Side-chain requirements for an antibody against sigma-70 region 2

The site examined on sigma-70 region 2 from Paenibacillus posed a mixed chemical problem. Its helices displayed tyrosines and aliphatic side chains beside charged residues, and a short connecting loop exposed polar backbone. A binder, here an antibody Fv, had to cover the nonpolar surface while replacing the hydrogen bonds that buried polar groups would otherwise make with water. All effects on binding reported here, like the structures themselves, came from computational prediction rather than experiment.

Target sequence: MNGTTALHDTVSLLRGVEHYCFQVAYYLLGNDLDAAEAGKHALLALARDRRFLNGGEDERKRLAKSAAIACAMKRAGAETATQKSG

Starting design: VH: EVQLVQSGAEVKKPGESLKISCKGSGYSFAVSNLGWVRQMPGKGLEWMGIIFLRNSDTRYSPSFQGQVTISADKSITTAYLQWSSLKASDTAMYYCARDDIPQNSIYWGQGTLVTVSS VL: DIVMTQTPLSSPVTLGQPASISCRSSQSLLKSQVDLFLSWLQQRPGQPPRLLIYDTDSRASGVPDRFSGSGAGTDFTLKISRVEAEDVGVYYCMQNVWYRPTFGGGTKVEIK

The two are predicted to dock like this:
Amino acid sequence: MNGTTALHDTVSLLRGVEHYCFQVAYYLLGNDLDAAEAGKHALLALARDRRFLNGGEDERKRLAKSAAIACAMKRAGAETATQKSG
Amino acid sequence: EVQLVQSGAEVKKPGESLKISCKGSGYSFAVSNLGWVRQMPGKGLEWMGIIFLRNSDTRYSPSFQGQVTISADKSITTAYLQWSSLKASDTAMYYCARDDIPQNSIYWGQGTLVTVSS
Amino acid sequence: DIVMTQTPLSSPVTLGQPASISCRSSQSLLKSQVDLFLSWLQQRPGQPPRLLIYDTDSRASGVPDRFSGSGAGTDFTLKISRVEAEDVGVYYCMQNVWYRPTFGGGTKVEIK
Repeated sequence: MNGTTALHDTVSLLRGVEHYCFQVAYYLLGNDLDAAEAGKHALLALARDRRFLNGGEDERKRLAKSAAIACAMKRAGAETATQKSG
Repeated sequence: EVQLVQSGAEVKKPGESLKISCKGSGYSFAVSNLGWVRQMPGKGLEWMGIIFLRNSDTRYSPSFQGQVTISADKSITTAYLQWSSLKASDTAMYYCARDDIPQNSIYWGQGTLVTVSS
Repeated sequence: DIVMTQTPLSSPVTLGQPASISCRSSQSLLKSQVDLFLSWLQQRPGQPPRLLIYDTDSRASGVPDRFSGSGAGTDFTLKISRVEAEDVGVYYCMQNVWYRPTFGGGTKVEIK
């Protein structure tokens, strides 16, 4: 029963930064599909981050930005490696 | 250090074409973007559009869609703003800008004054 | 597009006194718990714009602590606690929620 309440709280917190993560990724990647994928991975990482789940709004915003940057850079690196081998 | 250096001022007549440039240096190409902002004499700032150097994806403000062309040459980290046929109402200062989200910064070029008069 | 409305259009201020500039968006910038991509720019006479505040209330690098931002939803404020001569210029709010940024009309701050 507590798991249902915790899941609802987690989903609510993730929705609070969802658009922010996609915006950050978009400005780094310049492509809607790439940004959506990086943003999704950022949200997955945040869902497991105790600092995000237990922090205040300022901490959550900071962590969301950092996660979105990290996921966008990883995706940009994977694309570069694929193109280079091609 | 990040720098955005724009091409020099232009004096043109209506109907002429023009291409102005914004060259970036001091940052990584992998996640680069360059935007264009117009400021008409004595007026405020107007966002025109943006290009991503990574993939050449562009987006325009609805007010500027079809009025200008934004392009880039990523081998030299340069974005361009181009008119096929200038109008007197195109007289303005044009800035390029880079939104560097990881550094929480926006870098601005020095501006290019375009004067279109008969 | 989201329309950003600034008031006042002109703010003459006595040196050393506070100034307050308001920006109202035509749509809420609050997406759940976060006001997204609300910025304040300063443009001194004859210069390009400069970022002052990002993410509603965060000062950009090198911006003095007399500048502060606040707000939520549709209403945002830039405050200068003690106006100095170098603060003369035009201040713009800017939003970038939907990948197409828009600017407020600007507020001219000047010393009276």

Residues were numbered sequentially along each chain, with binder residues marked heavy or light. In the starting model, heavy F52 lay against target Y26, Y27 and G30, while heavy R54 formed salt bridges with target D34 and E79. Heavy I101 and P102 covered a patch that included target V24, L28 and I69, and the light chain's CDR-L1 extended over target G16, H19 and Y20. Each variant was made from and compared with the working design, the best obtained up to that point.

(1) The heavy S105L variant's affinity was estimated to be far lower than that of the starting design. This CDR-H3 serine had no stable contact with the target, and with leucine the complex could not be modelled reliably. A larger, nonpolar side chain may have disturbed the loop, but the contacts offered no explanation. Serine was retained.

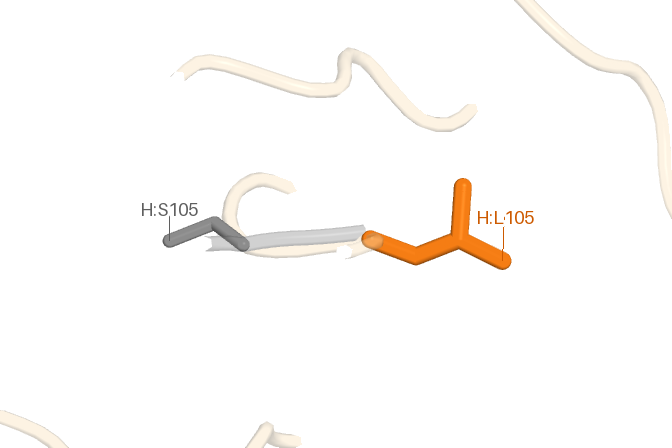
Heavy S105L is shown with the old side chain in gray and the new one in orange, with no target residue (blue in close-ups) near enough to be drawn. Each close-up shows one of several predicted models, with close polar atoms joined by dashes; the discussion ignores those that don't recur across predictions.

(2) A variant combining heavy D57N, heavy P102E and light Q33G was predicted to perform better than the starting design. Heavy D57 in CDR-H2 had only grazed target Y26 and G30, whereas asparagine formed a hydrogen bond to the G30 backbone, plausibly because an amide can donate one and a carboxylate cannot. Heavy E102 kept the proline's contact with target I69 but not L28, and light G33 gave up the glutamine's contact with target G16. Elsewhere, light S32 and V34 settled against target R15 and G16, and heavy R59 released target Y26. This comparison could not divide the credit, and all three substitutions entered the working design.

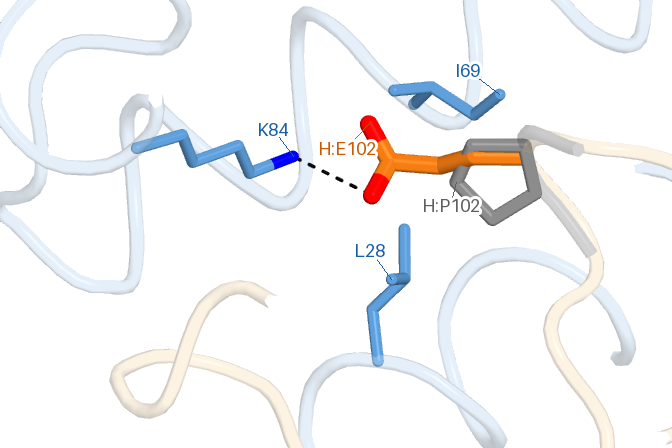
Heavy P102E is shown with target L28, I69 and K84.

(3) With light W98A, predicted binding stayed level. The CDR-L3 tryptophan had rested on target H19, while alanine only brushed target Q23. Heavy R59 regained its hydrogen bond to target Y26, and light V34 lost contact with target G16. The large ring apparently contributed little in this background, or its loss was offset. The substitution was not adopted.

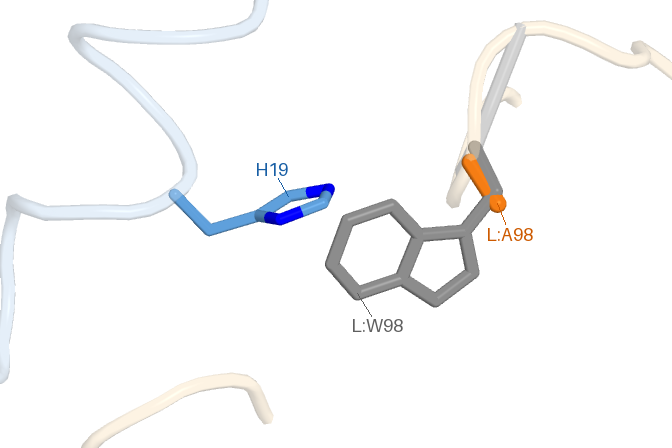
Light W98A is shown with target H19.

(4) The affinity of the heavy F52W variant was estimated to be higher than that of the working design. Phenylalanine had lain against target Y26, Y27 and G30; tryptophan covered Y26, L29 and G30 and hydrogen-bonded to the Y27 backbone. Indole offers both a broader face and an NH donor, which probably suited a helix end where nonpolar side chains adjoined exposed carbonyls. Light W98 also gained contact with target Q23, although CDR-L1 lost some packing against target R15, G16 and H19. The variant became the working design.

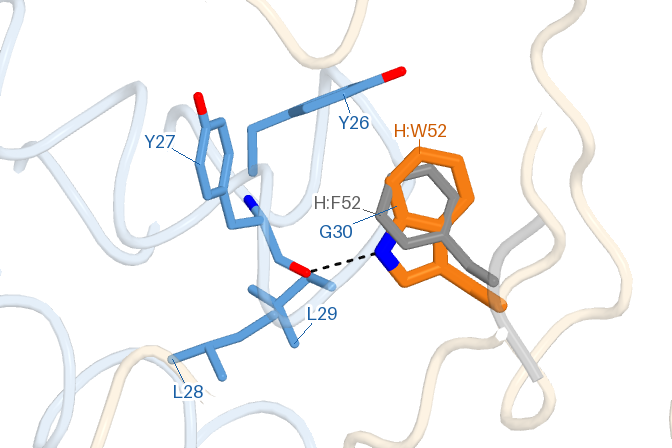
Heavy F52W is shown with target Y26, Y27, L28, L29 and G30.

(5) The variant carrying heavy A30P, heavy N33Y and light Y99F performed far worse than the working design in the prediction. Proline lost the alanine's contact with target A78, and heavy Y33 replaced a hydrogen bond to the target Y27 backbone with packing. Light F99 still met target Y26 and Y27 and added Q23, but heavy W52 no longer reached target L29. The missing backbone bond or a CDR-H1 constrained by proline could have been responsible, though neither was isolated. All three substitutions were discarded.

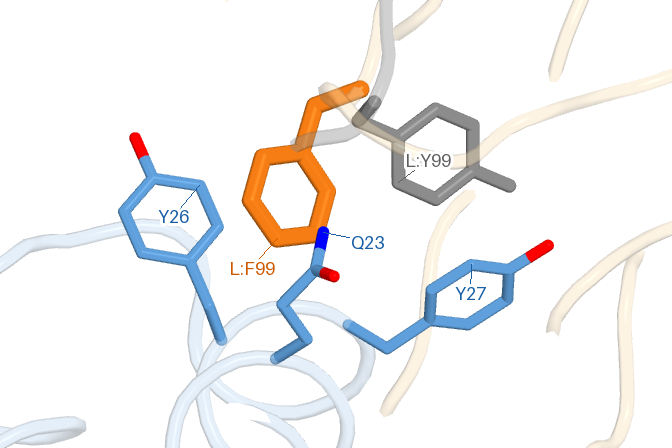
Light Y99F is shown with target Q23, Y26 and Y27.

(6) Given heavy V31L, modelled binding remained about level. Valine in CDR-H1 had touched target L28 and M73, whereas leucine kept only M73. Either aliphatic side chain seemed adequate for this nonpolar patch, and valine stayed.

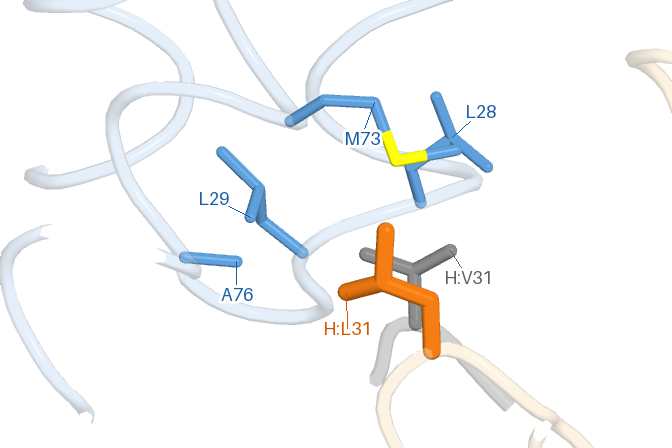
Heavy V31L is shown with target L28, L29, M73 and A76.

(7) For heavy N33Y, D99N and S105L together, affinity was estimated to be lower than that of the working design. Heavy Y33 again traded a backbone hydrogen bond for packing against target Y27. Heavy N99 both contacted and hydrogen-bonded to that tyrosine, which aspartate had scarcely reached. Heavy L105 made no lasting contact, and heavy I101 lost its packing against target K65. The decline was milder than with heavy S105L alone, suggesting that the cost of leucine depended on its surroundings. None of the substitutions was kept.

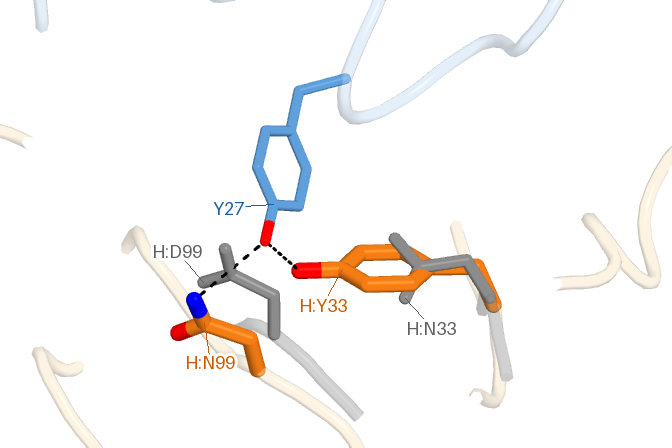
Heavy D99N and N33Y are shown with target Y27.

(8) The heavy D100H variant was predicted to perform on par with the working design. Neither side chain engaged the target consistently, so the negative charge at this CDR-H3 position appeared dispensable. The working design was unchanged.

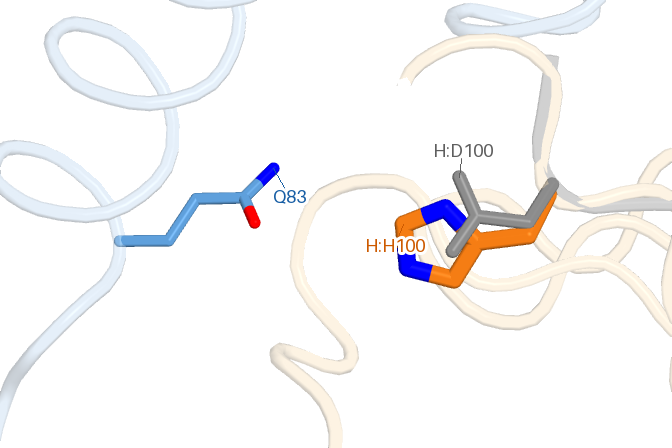
Heavy D100H is shown with target Q83.

(9) With heavy W52M, predicted binding dropped sharply. No reliable bound arrangement emerged, so the methionine's contacts could not be assigned. Methionine is flexible and lacks both the flat ring that had covered target Y26, L29 and G30 and the donor that had met the Y27 backbone. Hydrophobicity alone therefore seemed insufficient, and tryptophan was retained.

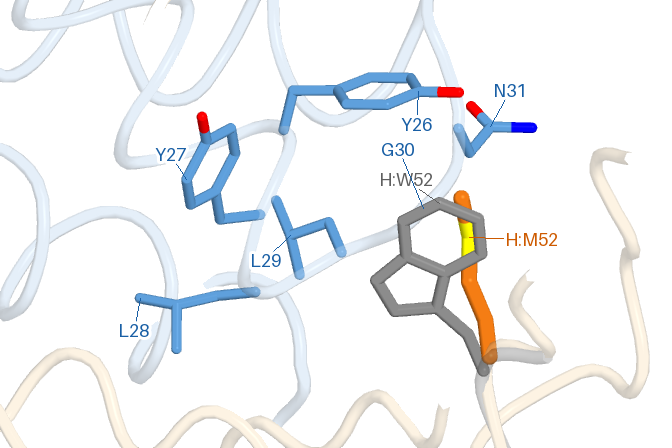
Heavy W52M is shown with target Y26 through N31, the variant being superimposed on the working design's pose.

(10) The heavy A30M variant's estimated affinity was close to that of the working design. The longer side chain met target A76 instead of A78, and heavy R54 formed a salt bridge with target E79. Exchanging one small nonpolar contact for another apparently brought no net gain, and alanine was kept.

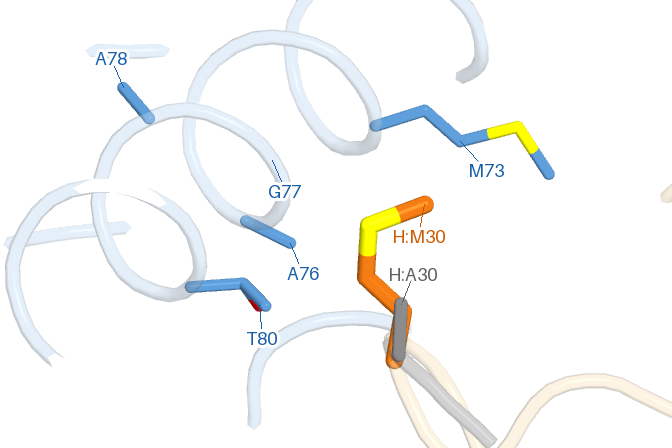
Heavy A30M is shown with target M73, A76, G77, A78 and T80.

(11) A variant with heavy F29S, light S32E and light V34G performed comparably to the working design in the computation. Heavy position 29 and light position 34 had no persistent target contact before or after. Light S32 had leaned on target H19, whereas the glutamate used its own backbone to hydrogen-bond to target Q23, so its new charge found no evident partner. The salt bridge between heavy R54 and target E79 appeared again. The variant was not carried forward.

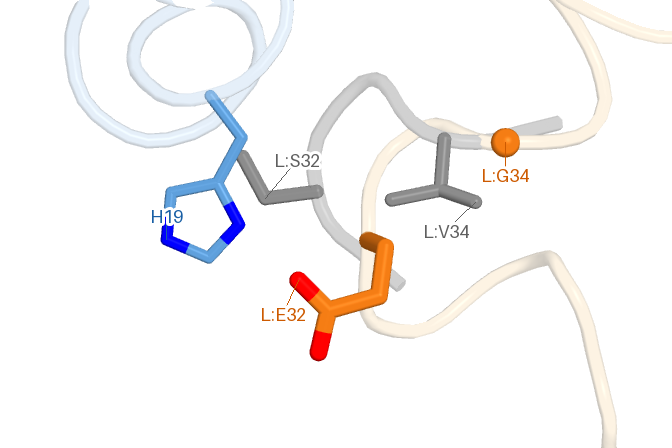
Light S32E and V34G are shown with target H19, the earlier binder being superimposed on the variant's pose.

(12) Given heavy D100Y, computed binding held level. Tyrosine, like aspartate and histidine, found no stable partner on the target, which probably explained the tolerance of this position. Heavy R54 again paired with target E79 without evident benefit, and aspartate remained.

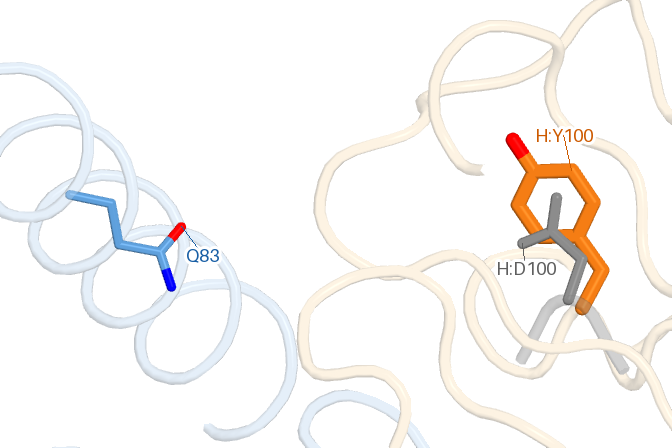
Heavy D100Y is shown with target Q83.

(13) The heavy N57D variant's affinity was estimated to be lower than that of the working design. Restoring aspartate removed the hydrogen bond to the target G30 backbone and left only glancing contact with G30 and N31. This reversion isolated one substitution from variant 2 and supported the inference that this target loop preferred a neutral donor to a similarly sized carboxylate. Asparagine was retained.

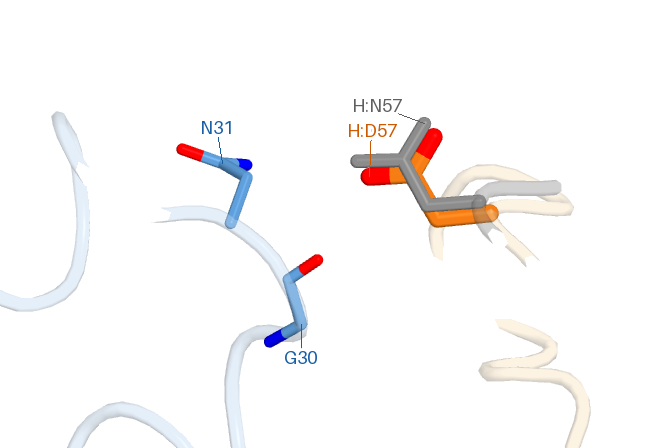
Heavy N57D is shown with target G30 and N31.

(14) The heavy S28W variant was expected to perform on par with the working design. Neither serine nor the much larger tryptophan held a target contact, although heavy R54 once more bridged to target E79. Aromatic bulk seemed to add little without a surface to cover, and it was not adopted.

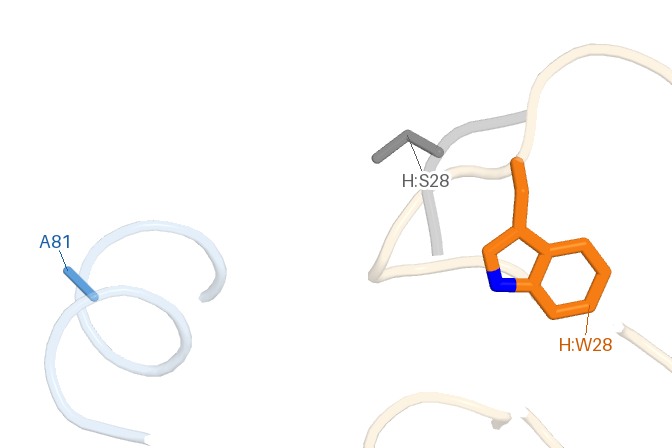
Heavy S28W is shown with target A81.

(15) With heavy W52A, modelled binding fell steeply. The binder could no longer be placed on the target with confidence. A methyl group presumably replaced neither the packing against target Y26, L29 and G30 nor the bond to the Y27 backbone. Taken with phenylalanine and methionine, this suggested a need for an aromatic ring, with indole the better of those tried. Tryptophan stayed.

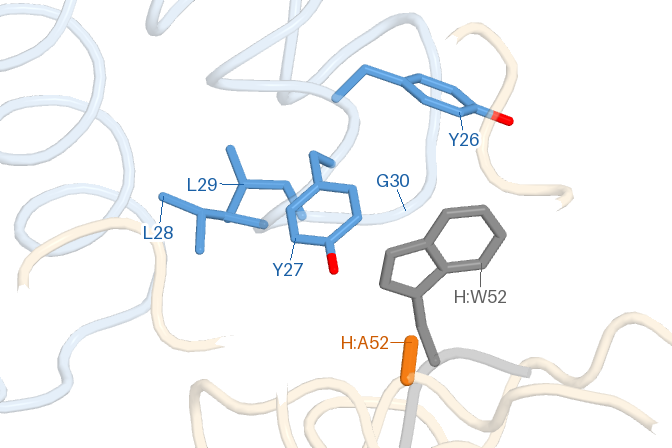
Heavy W52A is shown with target Y26, Y27, L28, L29 and G30.

(16) For heavy N55T, N57Y and Q103Y combined, estimated affinity was lower than that of the working design. Heavy N55 and N57 had hydrogen-bonded to the backbones of target L29 and G30, respectively, and their replacements only skimmed this region. Heavy R54 also lost its packing against target L29, while heavy position 103 had no steady contact as either residue. Loss of the backbone bonds was a likely cause, although the individual effects were not separated. The variant was discarded.

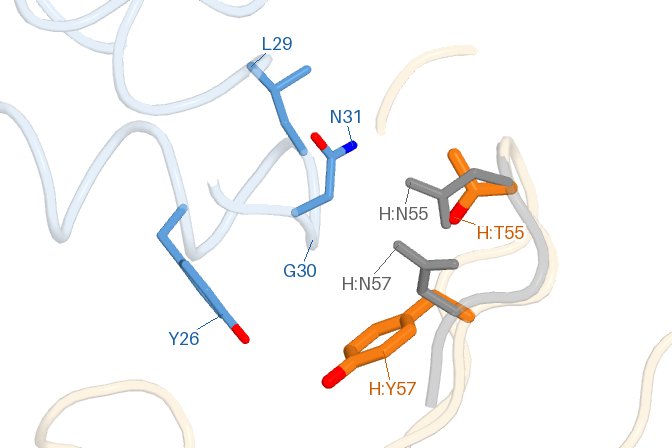
Heavy N55T and N57Y are shown with target Y26, L29, G30 and N31.

The best design overall was variant 4, which carried heavy F52W, D57N and P102E together with light Q33G. It was predicted to bind far better than the starting design, and its interface was modelled with moderate confidence.

Final design: VH: EVQLVQSGAEVKKPGESLKISCKGSGYSFAVSNLGWVRQMPGKGLEWMGIIWLRNSNTRYSPSFQGQVTISADKSITTAYLQWSSLKASDTAMYYCARDDIEQNSIYWGQGTLVTVSS VL: DIVMTQTPLSSPVTLGQPASISCRSSQSLLKSGVDLFLSWLQQRPGQPPRLLIYDTDSRASGVPDRFSGSGAGTDFTLKISRVEAEDVGVYYCMQNVWYRPTFGGGTKVEIK

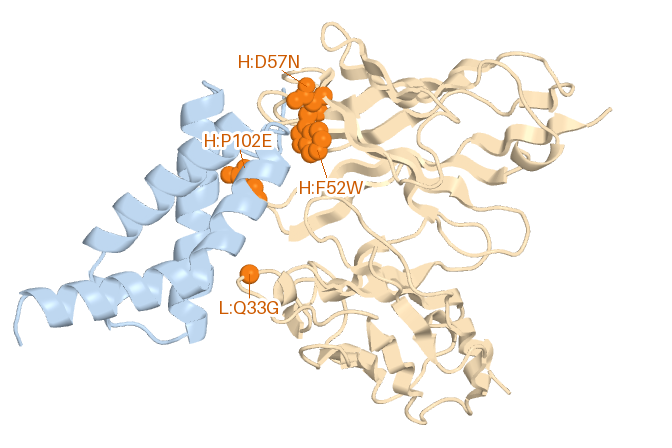
The final complex is shown with the target in pale blue, the binder in pale orange and the side chains that differ from the start as orange spheres.

The predictions chiefly favored a binder that combined aromatic packing with backbone hydrogen bonds along target Y26 to G30. The clearest preferences, each supported by single substitutions, were tryptophan at heavy 52 and asparagine at heavy 57. Heavy N33 and N55 bonded to the same stretch of backbone, although their replacements were tested only in combination. Around this center, heavy R54 paired with target D34, heavy I101 and an aliphatic residue at heavy 31 covered nonpolar helix surface, and light F37 and Y99 met the target's tyrosines. The separate value of heavy E102 and light G33 remained unknown.

The predictions disfavored the nonaromatic residues tried at heavy 52, aspartate at heavy 57, leucine at heavy 105 despite the serine's lack of steady target contact, and combinations that removed the backbone-binding asparagines. They gave no reason to add bulk at heavy 28, 30 or 100.